Design review of an antibody Fv against ribosomal protein uS17

The target is small ribosomal subunit protein uS17 from the Parcubacteria group: MESTKTTSETTAKKRQSAVGVVVSDKMDKTRVVLVTRYEQHPKYKKYIKHHKRFKAHDAKNEFQVGDRVRIEGCAPISRHKQWIVVEKVGTQDVEQYLKNREAE

The starting Fv, numbered sequentially along its heavy (H:) and light (L:) chains, is: VH: QVQLQHSGGGLEQPGGSLRISCAASGFTSSDDVDSWVRQAPGKGLQWVSTILDSEGTTHYADSVRGRFTVSRDTSKNMVYLQMNSLRVEDTALYYCVKEEFIYFFWGQGTLVTVSS VL: DIQMTQSPATLSVSPGETVTLSCRASQSVYGDLAWYRHKAGQAPMILVSGATNRASGAPARFSGSGYGTEFTLTITSLQSEDFAVYYCLQHYELPDTFGQGTKVEVK

This is the structural model for those sequences.
Amino acid sequence: MESTKTTSETTAKKRQSAVGVVVSDKMDKTRVVLVTRYEQHPKYKKYIKHHKRFKAHDAKNEFQVGDRVRIEGCAPISRHKQWIVVEKVGTQDVEQYLKNREAE
Amino acid sequence: QVQLQHSGGGLEQPGGSLRISCAASGFTSSDDVDSWVRQAPGKGLQWVSTILDSEGTTHYADSVRGRFTVSRDTSKNMVYLQMNSLRVEDTALYYCVKEEFIYFFWGQGTLVTVSS
Amino acid sequence: DIQMTQSPATLSVSPGETVTLSCRASQSVYGDLAWYRHKAGQAPMILVSGATNRASGAPARFSGSGYGTEFTLTITSLQSEDFAVYYCLQHYELPDTFGQGTKVEVK
Repeated sequence: MESTKTTSETTAKKRQSAVGVVVSDKMDKTRVVLVTRYEQHPKYKKYIKHHKRFKAHDAKNEFQVGDRVRIEGCAPISRHKQWIVVEKVGTQDVEQYLKNREAE
Repeated sequence: QVQLQHSGGGLEQPGGSLRISCAASGFTSSDDVDSWVRQAPGKGLQWVSTILDSEGTTHYADSVRGRFTVSRDTSKNMVYLQMNSLRVEDTALYYCVKEEFIYFFWGQGTLVTVSS
Repeated sequence: DIQMTQSPATLSVSPGETVTLSCRASQSVYGDLAWYRHKAGQAPMILVSGATNRASGAPARFSGSGYGTEFTLTITSLQSEDFAVYYCLQHYELPDTFGQGTKVEVK
């Protein structure tokens, strides 16, 4: 299968962007954002679901667990933080999910 | 919370074409995973197609590949299924399904009937 | 494609009973397994996703367990609305695939 890229040229900056859900807000100015995507396996070529956690900068501590947010790649703020939370785009109930994972 | 509203559907002859659609209310993202699932009379649920990522990568069940096309218009929060070369076995209740994180949202379904 | 096999095909039980439904995957789907309740004339209702995470709005009497290839849904104290068809769905590898369903019917 082949897809045609339809990226808008008026907003085509090379910064990476993703949408995910804040799953931790315990760190000062840092949020852990869970991004879920299907990605093609390099060997089998099938699309397989991946859950990846990103540390994203939140300078004002304004985003909280359950916020669905857009994050963008940025110059490294710290050794492991190369993302910034740019906006809240919705809310998603993660209470049961996080409770279940903590019990394990 | 995302709510999904179907439109389209109806009666068509074998070999005909039909487009069904699904409107999402609330915020949606091109990173959402949108799928079509159908249930033929007396049968179980069958996955039909999926559209994912910002580039609109698409996947199809073998039974519909080459005949159906899934697409979406993120500016209108719409997901479409263009069904060409319809067959009697395509008769089913078609659901749109949106996956966000660990949650799935289902529309109410729209009936597509293919008969001569 | 990953094949999902549910058992039993049909389960006849009385209201108030506790039942366990089974779902087996042809290969590991890790924890990416969902359970649905489907009553005729209604959209399927998600009960569990991620094998063990009860969906928002799903009654507390539903619980899921399992990892890899073997999964169960337990329904305690069956209610009248629970007499329906139940489907498992793997959501690890495209195409997502459903089991053939387990019909839970009144005895």

Every structure and effect described here is a computed prediction, untested by experiment.

Owing to H:Phe27→Arg, L:Tyr92→His and L:Leu94→Pro, the complex is predicted to weaken greatly. The variant has no reliable pose. In the starting design, H:Phe27 rests on target Val89, while L:Tyr92 and L:Leu94 in CDR-L3 pair their backbones with target Lys49 and Tyr47. Proline lacks an amide hydrogen and may disrupt that pairing, though its effect is not isolated. The starting design remains the incumbent.

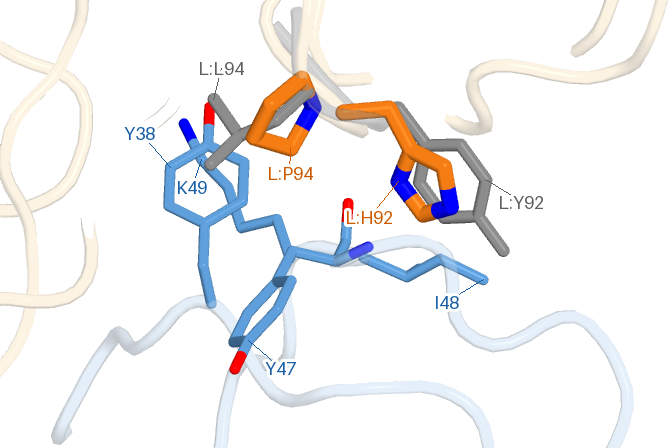
L:Tyr92→His and L:Leu94→Pro are overlaid on the earlier pose, with old side chains gray, new ones orange and target Tyr38, Tyr47, Ile48 and Lys49 blue. Each close-up shows one of several predicted models, with close polar atoms joined by dashes; the description keeps to bonds found in a majority of the models.

Binding is evaluated for H:Glu99→Asp with L:Leu94→Tyr, which hurts it badly in the model. No dependable placement emerges. In the incumbent, H:Glu99 in CDR-H3 forms a salt bridge with target Lys49, and L:Leu94 lies against target Tyr38 and Tyr47. Aspartate may be too short for the bridge, or tyrosine may fit the leucine's site poorly.

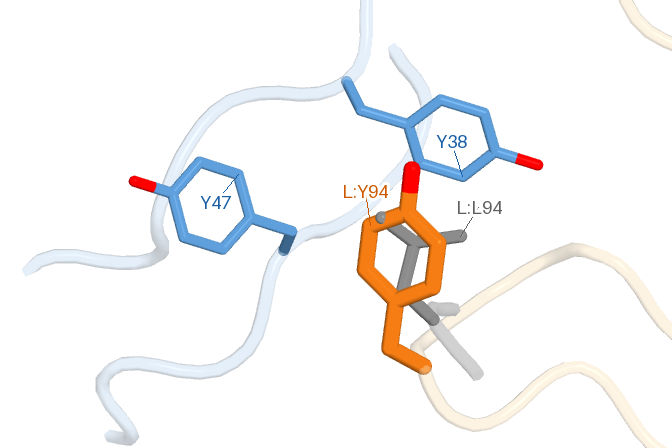
L:Leu94→Tyr is overlaid on the earlier pose beside target Tyr38 and Tyr47.

The combination of H:Tyr103→Phe, L:Tyr92→Arg and L:Glu93→Gln is neutral for predicted binding. H:Phe103 gives up the tyrosine's contacts with target Gln92 and Asp93 to lean on Arg68. L:Arg92 keeps the backbone pairing and bridges to target Glu104, but approaches the like-charged Arg101, while L:Gln93 still touches target Lys46. Gains and losses may cancel, and the incumbent stays.

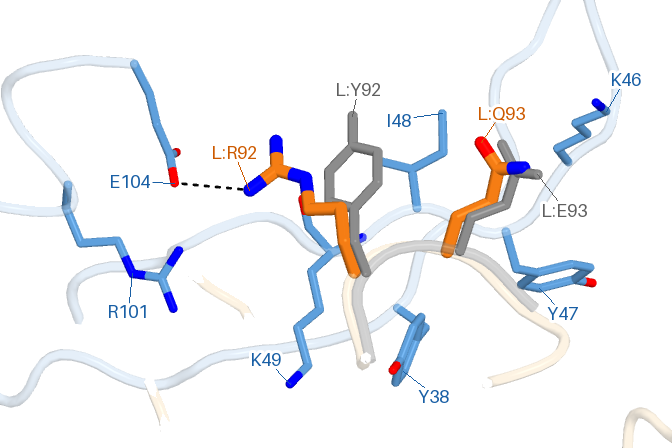
L:Tyr92→Arg and L:Glu93→Gln appear near target Lys46, Lys49, Arg101 and Glu104, with the old binder overlaid on the new pose.

With H:Leu52→Ile and L:Asp32→Ser, the modelled complex weakens. The branched isoleucine in CDR-H2 meets target Tyr47 instead of Tyr38, and L:Ser32 in CDR-L1 only grazes target Lys49, as the aspartate does. The cost could lie in the shifted packing or in removing a negative charge near a lysine.

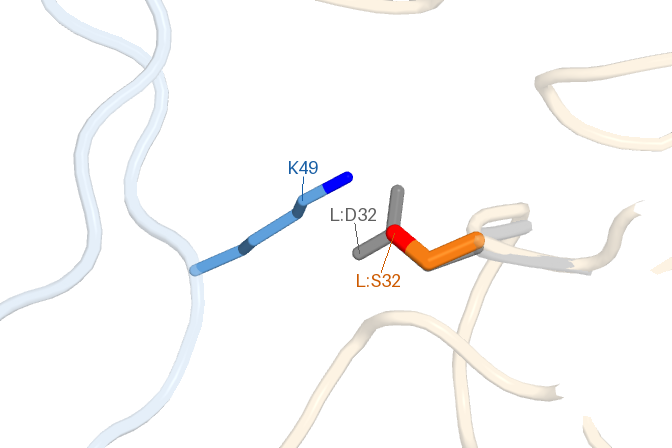
L:Asp32→Ser appears beside target Lys49, with the old binder overlaid on the new pose.

Evaluation of H:Glu99→Ala with L:Asp32→Lys predicts severe harm to binding. The variant cannot be placed with confidence. Alanine cannot keep the salt bridge to target Lys49, and the new lysine would add positive charge near that same residue, so a charge mismatch is plausible.

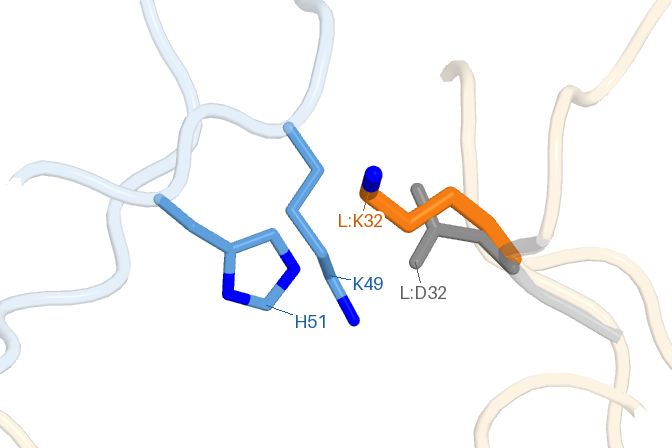
L:Asp32→Lys is overlaid on the earlier pose near target Lys49 and His51.

Together, H:Leu52→Asp, H:Thr58→Ser and L:His91→Gly are highly unfavorable for predicted binding. The pose is too uncertain to read. In the incumbent, H:Leu52 covers target Tyr38, L:His91 hydrogen-bonds to target Tyr38 and Lys49, and H:Thr58 has no lasting contact. A charge beside the aromatic ring or a more flexible CDR-L3 could be responsible.

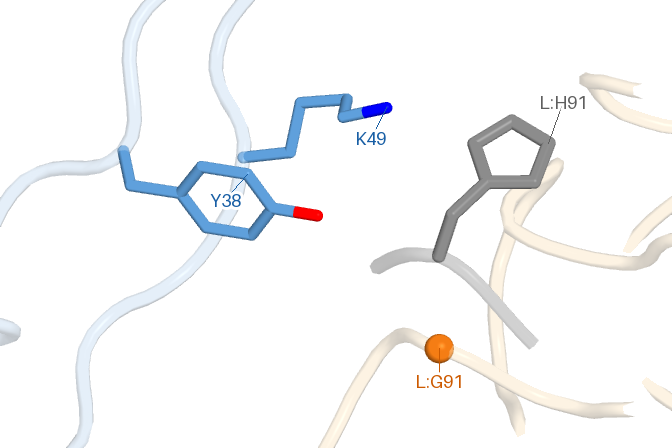
L:His91→Gly is overlaid on the earlier pose beside target Tyr38 and Lys49.

With H:Glu100→Pro and L:Glu93→Met, the complex is expected to hold about as before. Proline gives up a salt bridge to target Arg68, while methionine extends the packing from target Lys46 to Ile48. New light-chain hydrogen bonds to target His51 and Asn100 may help compensate. Neither substitution is kept.

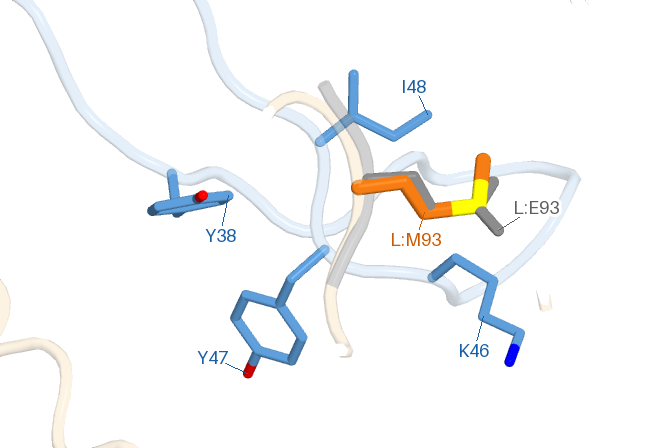
L:Glu93→Met is shown with target Lys46, Tyr47 and Ile48.

Binding is computed for H:Ile102→Val with L:Glu93→Gln, which neither helps nor hurts. The smaller valine still reaches target Tyr97, and glutamine touches target Ile48 as well as Lys46. These conservative substitutions appear to preserve the packing, and the incumbent is unchanged.

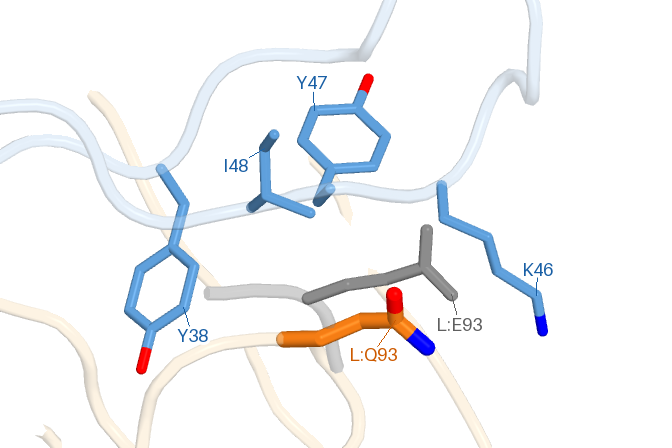
L:Glu93→Gln is shown with target Lys46, Tyr47 and Ile48.

The set H:Thr58→Trp, H:Phe101→Asn and L:Asn53→Met is neutral for modelled binding. H:Trp58 makes no stable contact. H:Asn101 exchanges packing against target Val21, Leu34 and Gln92 for a hydrogen bond to the Leu34 backbone, and L:Met53 in CDR-L2 exchanges a bond to target Asn100 for packing against Tyr97. The pose shifts, which obscures the individual effects, and the variant is set aside.

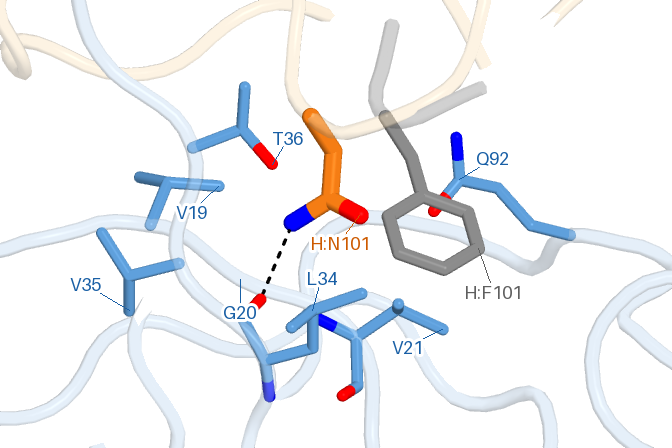
H:Phe101→Asn is shown among target Val21, Leu34, Thr36 and Gln92.

Owing to H:Phe101→Asp and L:Leu94→Asn, the predicted complex weakens sharply. No trustworthy pose results. Both substitutions put polar groups where hydrophobic side chains lie, against target Val21 and Leu34 for H:Phe101 and target Tyr38 and Tyr47 for L:Leu94. Since H:Asn101 is tolerated in the preceding variant, the added charge or the missing leucine seems the likelier cause.

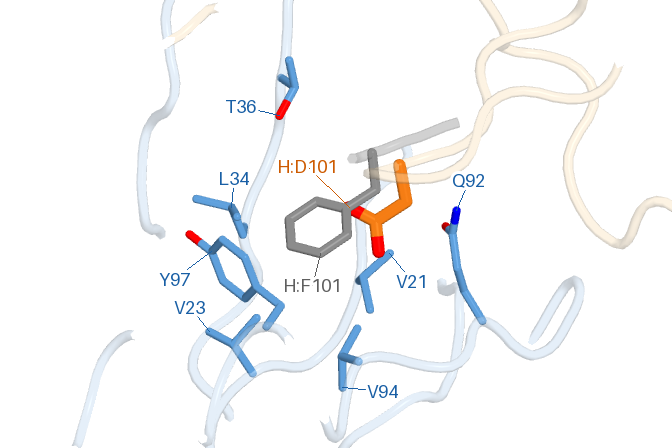
H:Phe101→Asp is overlaid on the earlier pose among target Val21, Leu34, Gln92 and Tyr97.

Binding is evaluated for H:Leu52→Pro, H:Glu55→Arg and L:Gly31→Asn, which together are predicted to help it. Where glycine makes no lasting contact, L:Asn31 hydrogen-bonds to the backbone of target Tyr97 and lies against Tyr97 and Arg101. L:Asp32 also settles against that tyrosine, and L:Gln27 bonds to target Tyr44. H:Pro52 loses the contact with target Tyr38, and H:Arg55 sits near the like-charged target Arg37, so the fuller engagement of CDR-L1 is the most plausible benefit, though it is not isolated. All three substitutions enter the new incumbent.

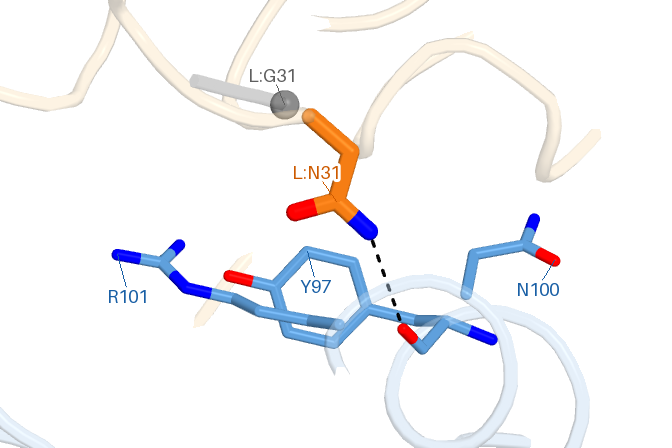
L:Gly31→Asn appears beside target Tyr97, Asn100 and Arg101, with the old binder overlaid on the new pose.

Combining H:Phe27→Leu, L:Glu93→Asp and L:Leu94→Phe is strongly unfavorable for computed binding. The model finds no convincing pose. In the incumbent, H:Phe27 touches target Val19 and Val89, and L:Glu93 makes a hydrogen bond to target Tyr44 that a shorter acid might miss. Phenylalanine keeps the hydrophobic character of L:Leu94, so shape may matter there too.

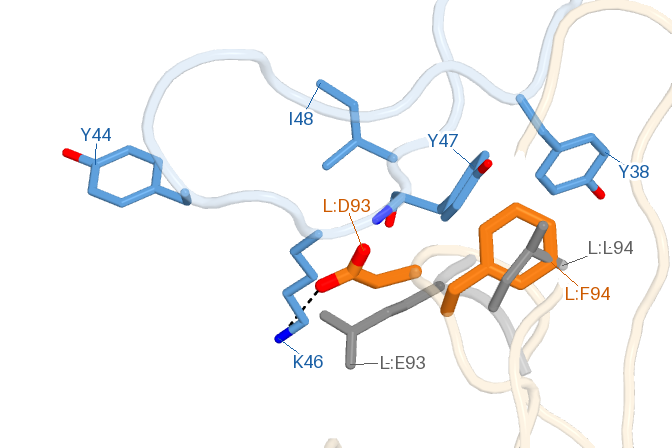
L:Glu93→Asp and L:Leu94→Phe are shown with target Tyr38, Tyr44, Lys46 and Tyr47.

Owing to H:Glu100→Tyr and H:Ile102→Trp, the complex is expected to weaken. H:Tyr100 replaces the salt bridge to target Arg68 with hydrogen bonds to Arg68 and the Gly20 backbone, plus broader packing. H:Trp102 stays on target Tyr97, but L:Asn31 loses its bond to that residue's backbone. The larger rings may disturb neighboring contacts worth more than those they add.

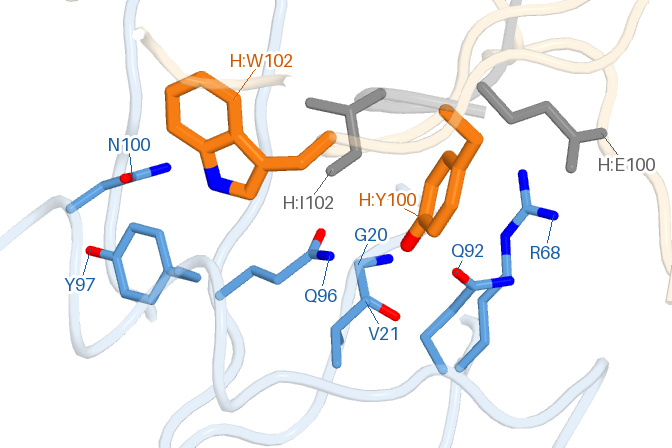
H:Glu100→Tyr and H:Ile102→Trp are shown with target Gly20, Val21, Arg68 and Tyr97.

Evaluation of H:Asp32→Gln with H:Tyr103→Lys predicts improved binding. H:Lys103 still lies along target Gln92 and bonds to the backbone of Thr91 instead of Asp93. H:Gln32 lets go of target Arg68, and H:Asp31 takes over that salt bridge, leaving target Arg37. Nearby in CDR-H1, H:Thr28 and H:Ser29 engage target Val89 in place of H:Phe27. This rearrangement may underlie the gain, and both substitutions join the incumbent.

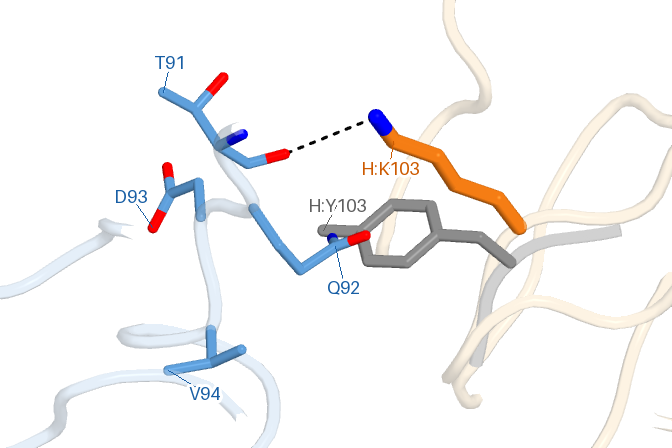
H:Tyr103→Lys is shown with target Thr91, Gln92, Asp93 and Val94.

Taken together, H:Gln32→Asp, H:Lys103→Ser and L:Asp96→Gln are neutral for predicted binding. The restored aspartate does not recover its salt bridge, serine hydrogen-bonds to target Gln92, and L:Gln96 keeps the bond to target Tyr38, which apparently needs no charge. H:Phe27 returns to target Val89 as H:Thr28 and H:Ser29 lose their contacts there. The incumbent stands.

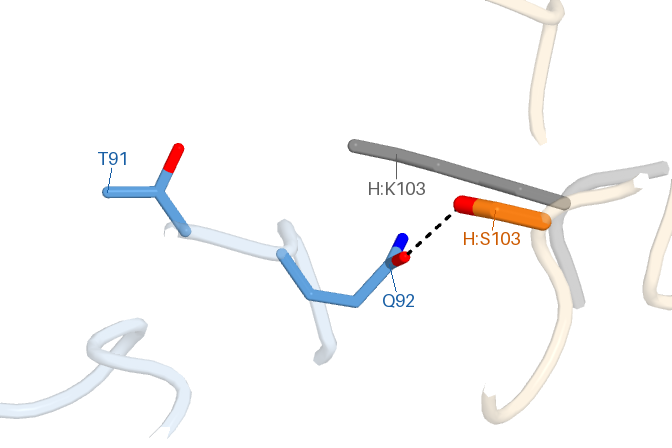
H:Lys103→Ser is shown with target Thr91 and Gln92.

With just H:Lys103→Ser and L:Asp96→Gln, the modelled complex holds as before. Serine bonds to target Arg68 and Gln92, perhaps offsetting the lost bond to Thr91, and glutamine again bonds to target Tyr38. Comparison with the preceding variant suggests that H:Gln32 and H:Asp32 are interchangeable in this background. Neither substitution is carried forward.

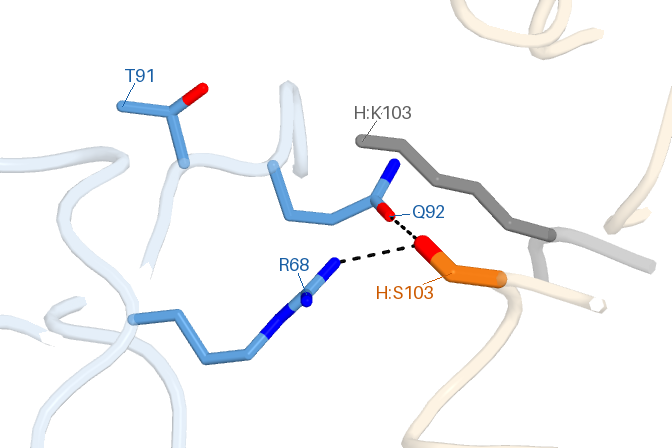
H:Lys103→Ser is shown with target Arg68, Thr91 and Gln92.

Binding is computed for H:Pro52→Leu, H:Glu100→Pro and L:Glu93→Met, which hurt it. H:Pro52 touches target Tyr38 in the incumbent, and leucine adds Tyr47, but H:Arg55 loses a salt bridge to target Glu39. H:Pro100 forfeits the bridge to target Arg68, and L:Met93 the bond to target Tyr44. Those two substitutions are neutral as a pair in the starting design, so either the leucine is costly or the glutamates now matter more.

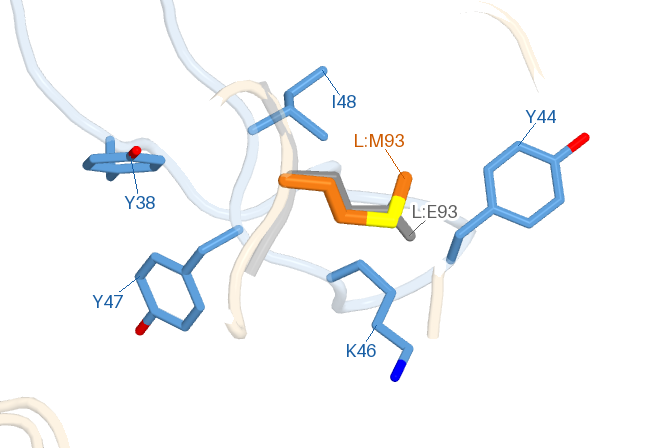
L:Glu93→Met is shown with target Tyr44, Lys46 and Ile48.

The best design carries H:Asp32→Gln, H:Leu52→Pro, H:Glu55→Arg, H:Tyr103→Lys and L:Gly31→Asn. It is predicted to bind far better than the start, with moderate confidence in its interface.

Its sequence is: VH: QVQLQHSGGGLEQPGGSLRISCAASGFTSSDQVDSWVRQAPGKGLQWVSTIPDSRGTTHYADSVRGRFTVSRDTSKNMVYLQMNSLRVEDTALYYCVKEEFIKFFWGQGTLVTVSS VL: DIQMTQSPATLSVSPGETVTLSCRASQSVYNDLAWYRHKAGQAPMILVSGATNRASGAPARFSGSGYGTEFTLTITSLQSEDFAVYYCLQHYELPDTFGQGTKVEVK

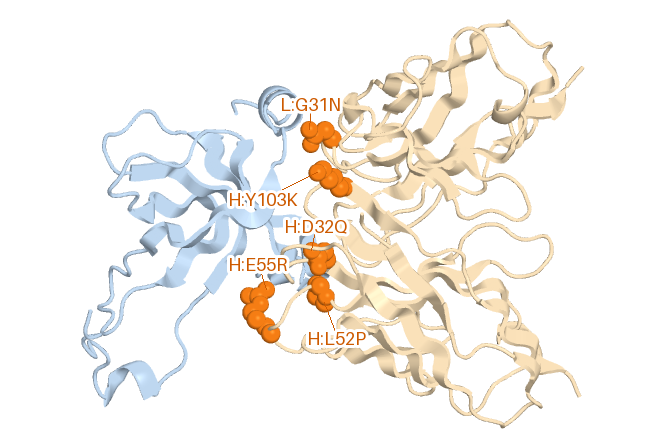
The whole final complex shows the target in pale blue, the binder in pale orange and the side chains that differ from the start as orange spheres.

The predictions favor a binder that anchors CDR-L3 on target Tyr38 and the strand from Lys46 to Lys49. That means backbone hydrogen bonds from L:His91, L:Tyr92 and L:Leu94, the leucine against both target tyrosines, a hydrogen-bonding side chain such as L:Asp96, and H:Glu99 opposite target Lys49. Every variant replacing L:Leu94, L:His91 or H:Glu99 fares far worse, although always alongside other substitutions, so these are best preserved.

Around that anchor, the predictions favor polar CDR-L1 residues, L:Asn31 and L:Asp32, against target Tyr97 and Arg101, and acids, H:Asp31 and H:Glu100, at target Arg68. CDR-H3 appears suited by an uncharged residue such as H:Phe101, a modest aliphatic one such as H:Ile102, and lysine or serine at H:103. H:Pro52 and H:Arg55 are worth keeping together beside target Tyr38 and Glu39. The results caution against positive charge near target Lys49, acids on hydrophobic patches, and large rings at H:100 and H:102 together, where added contacts accompany weaker predicted binding.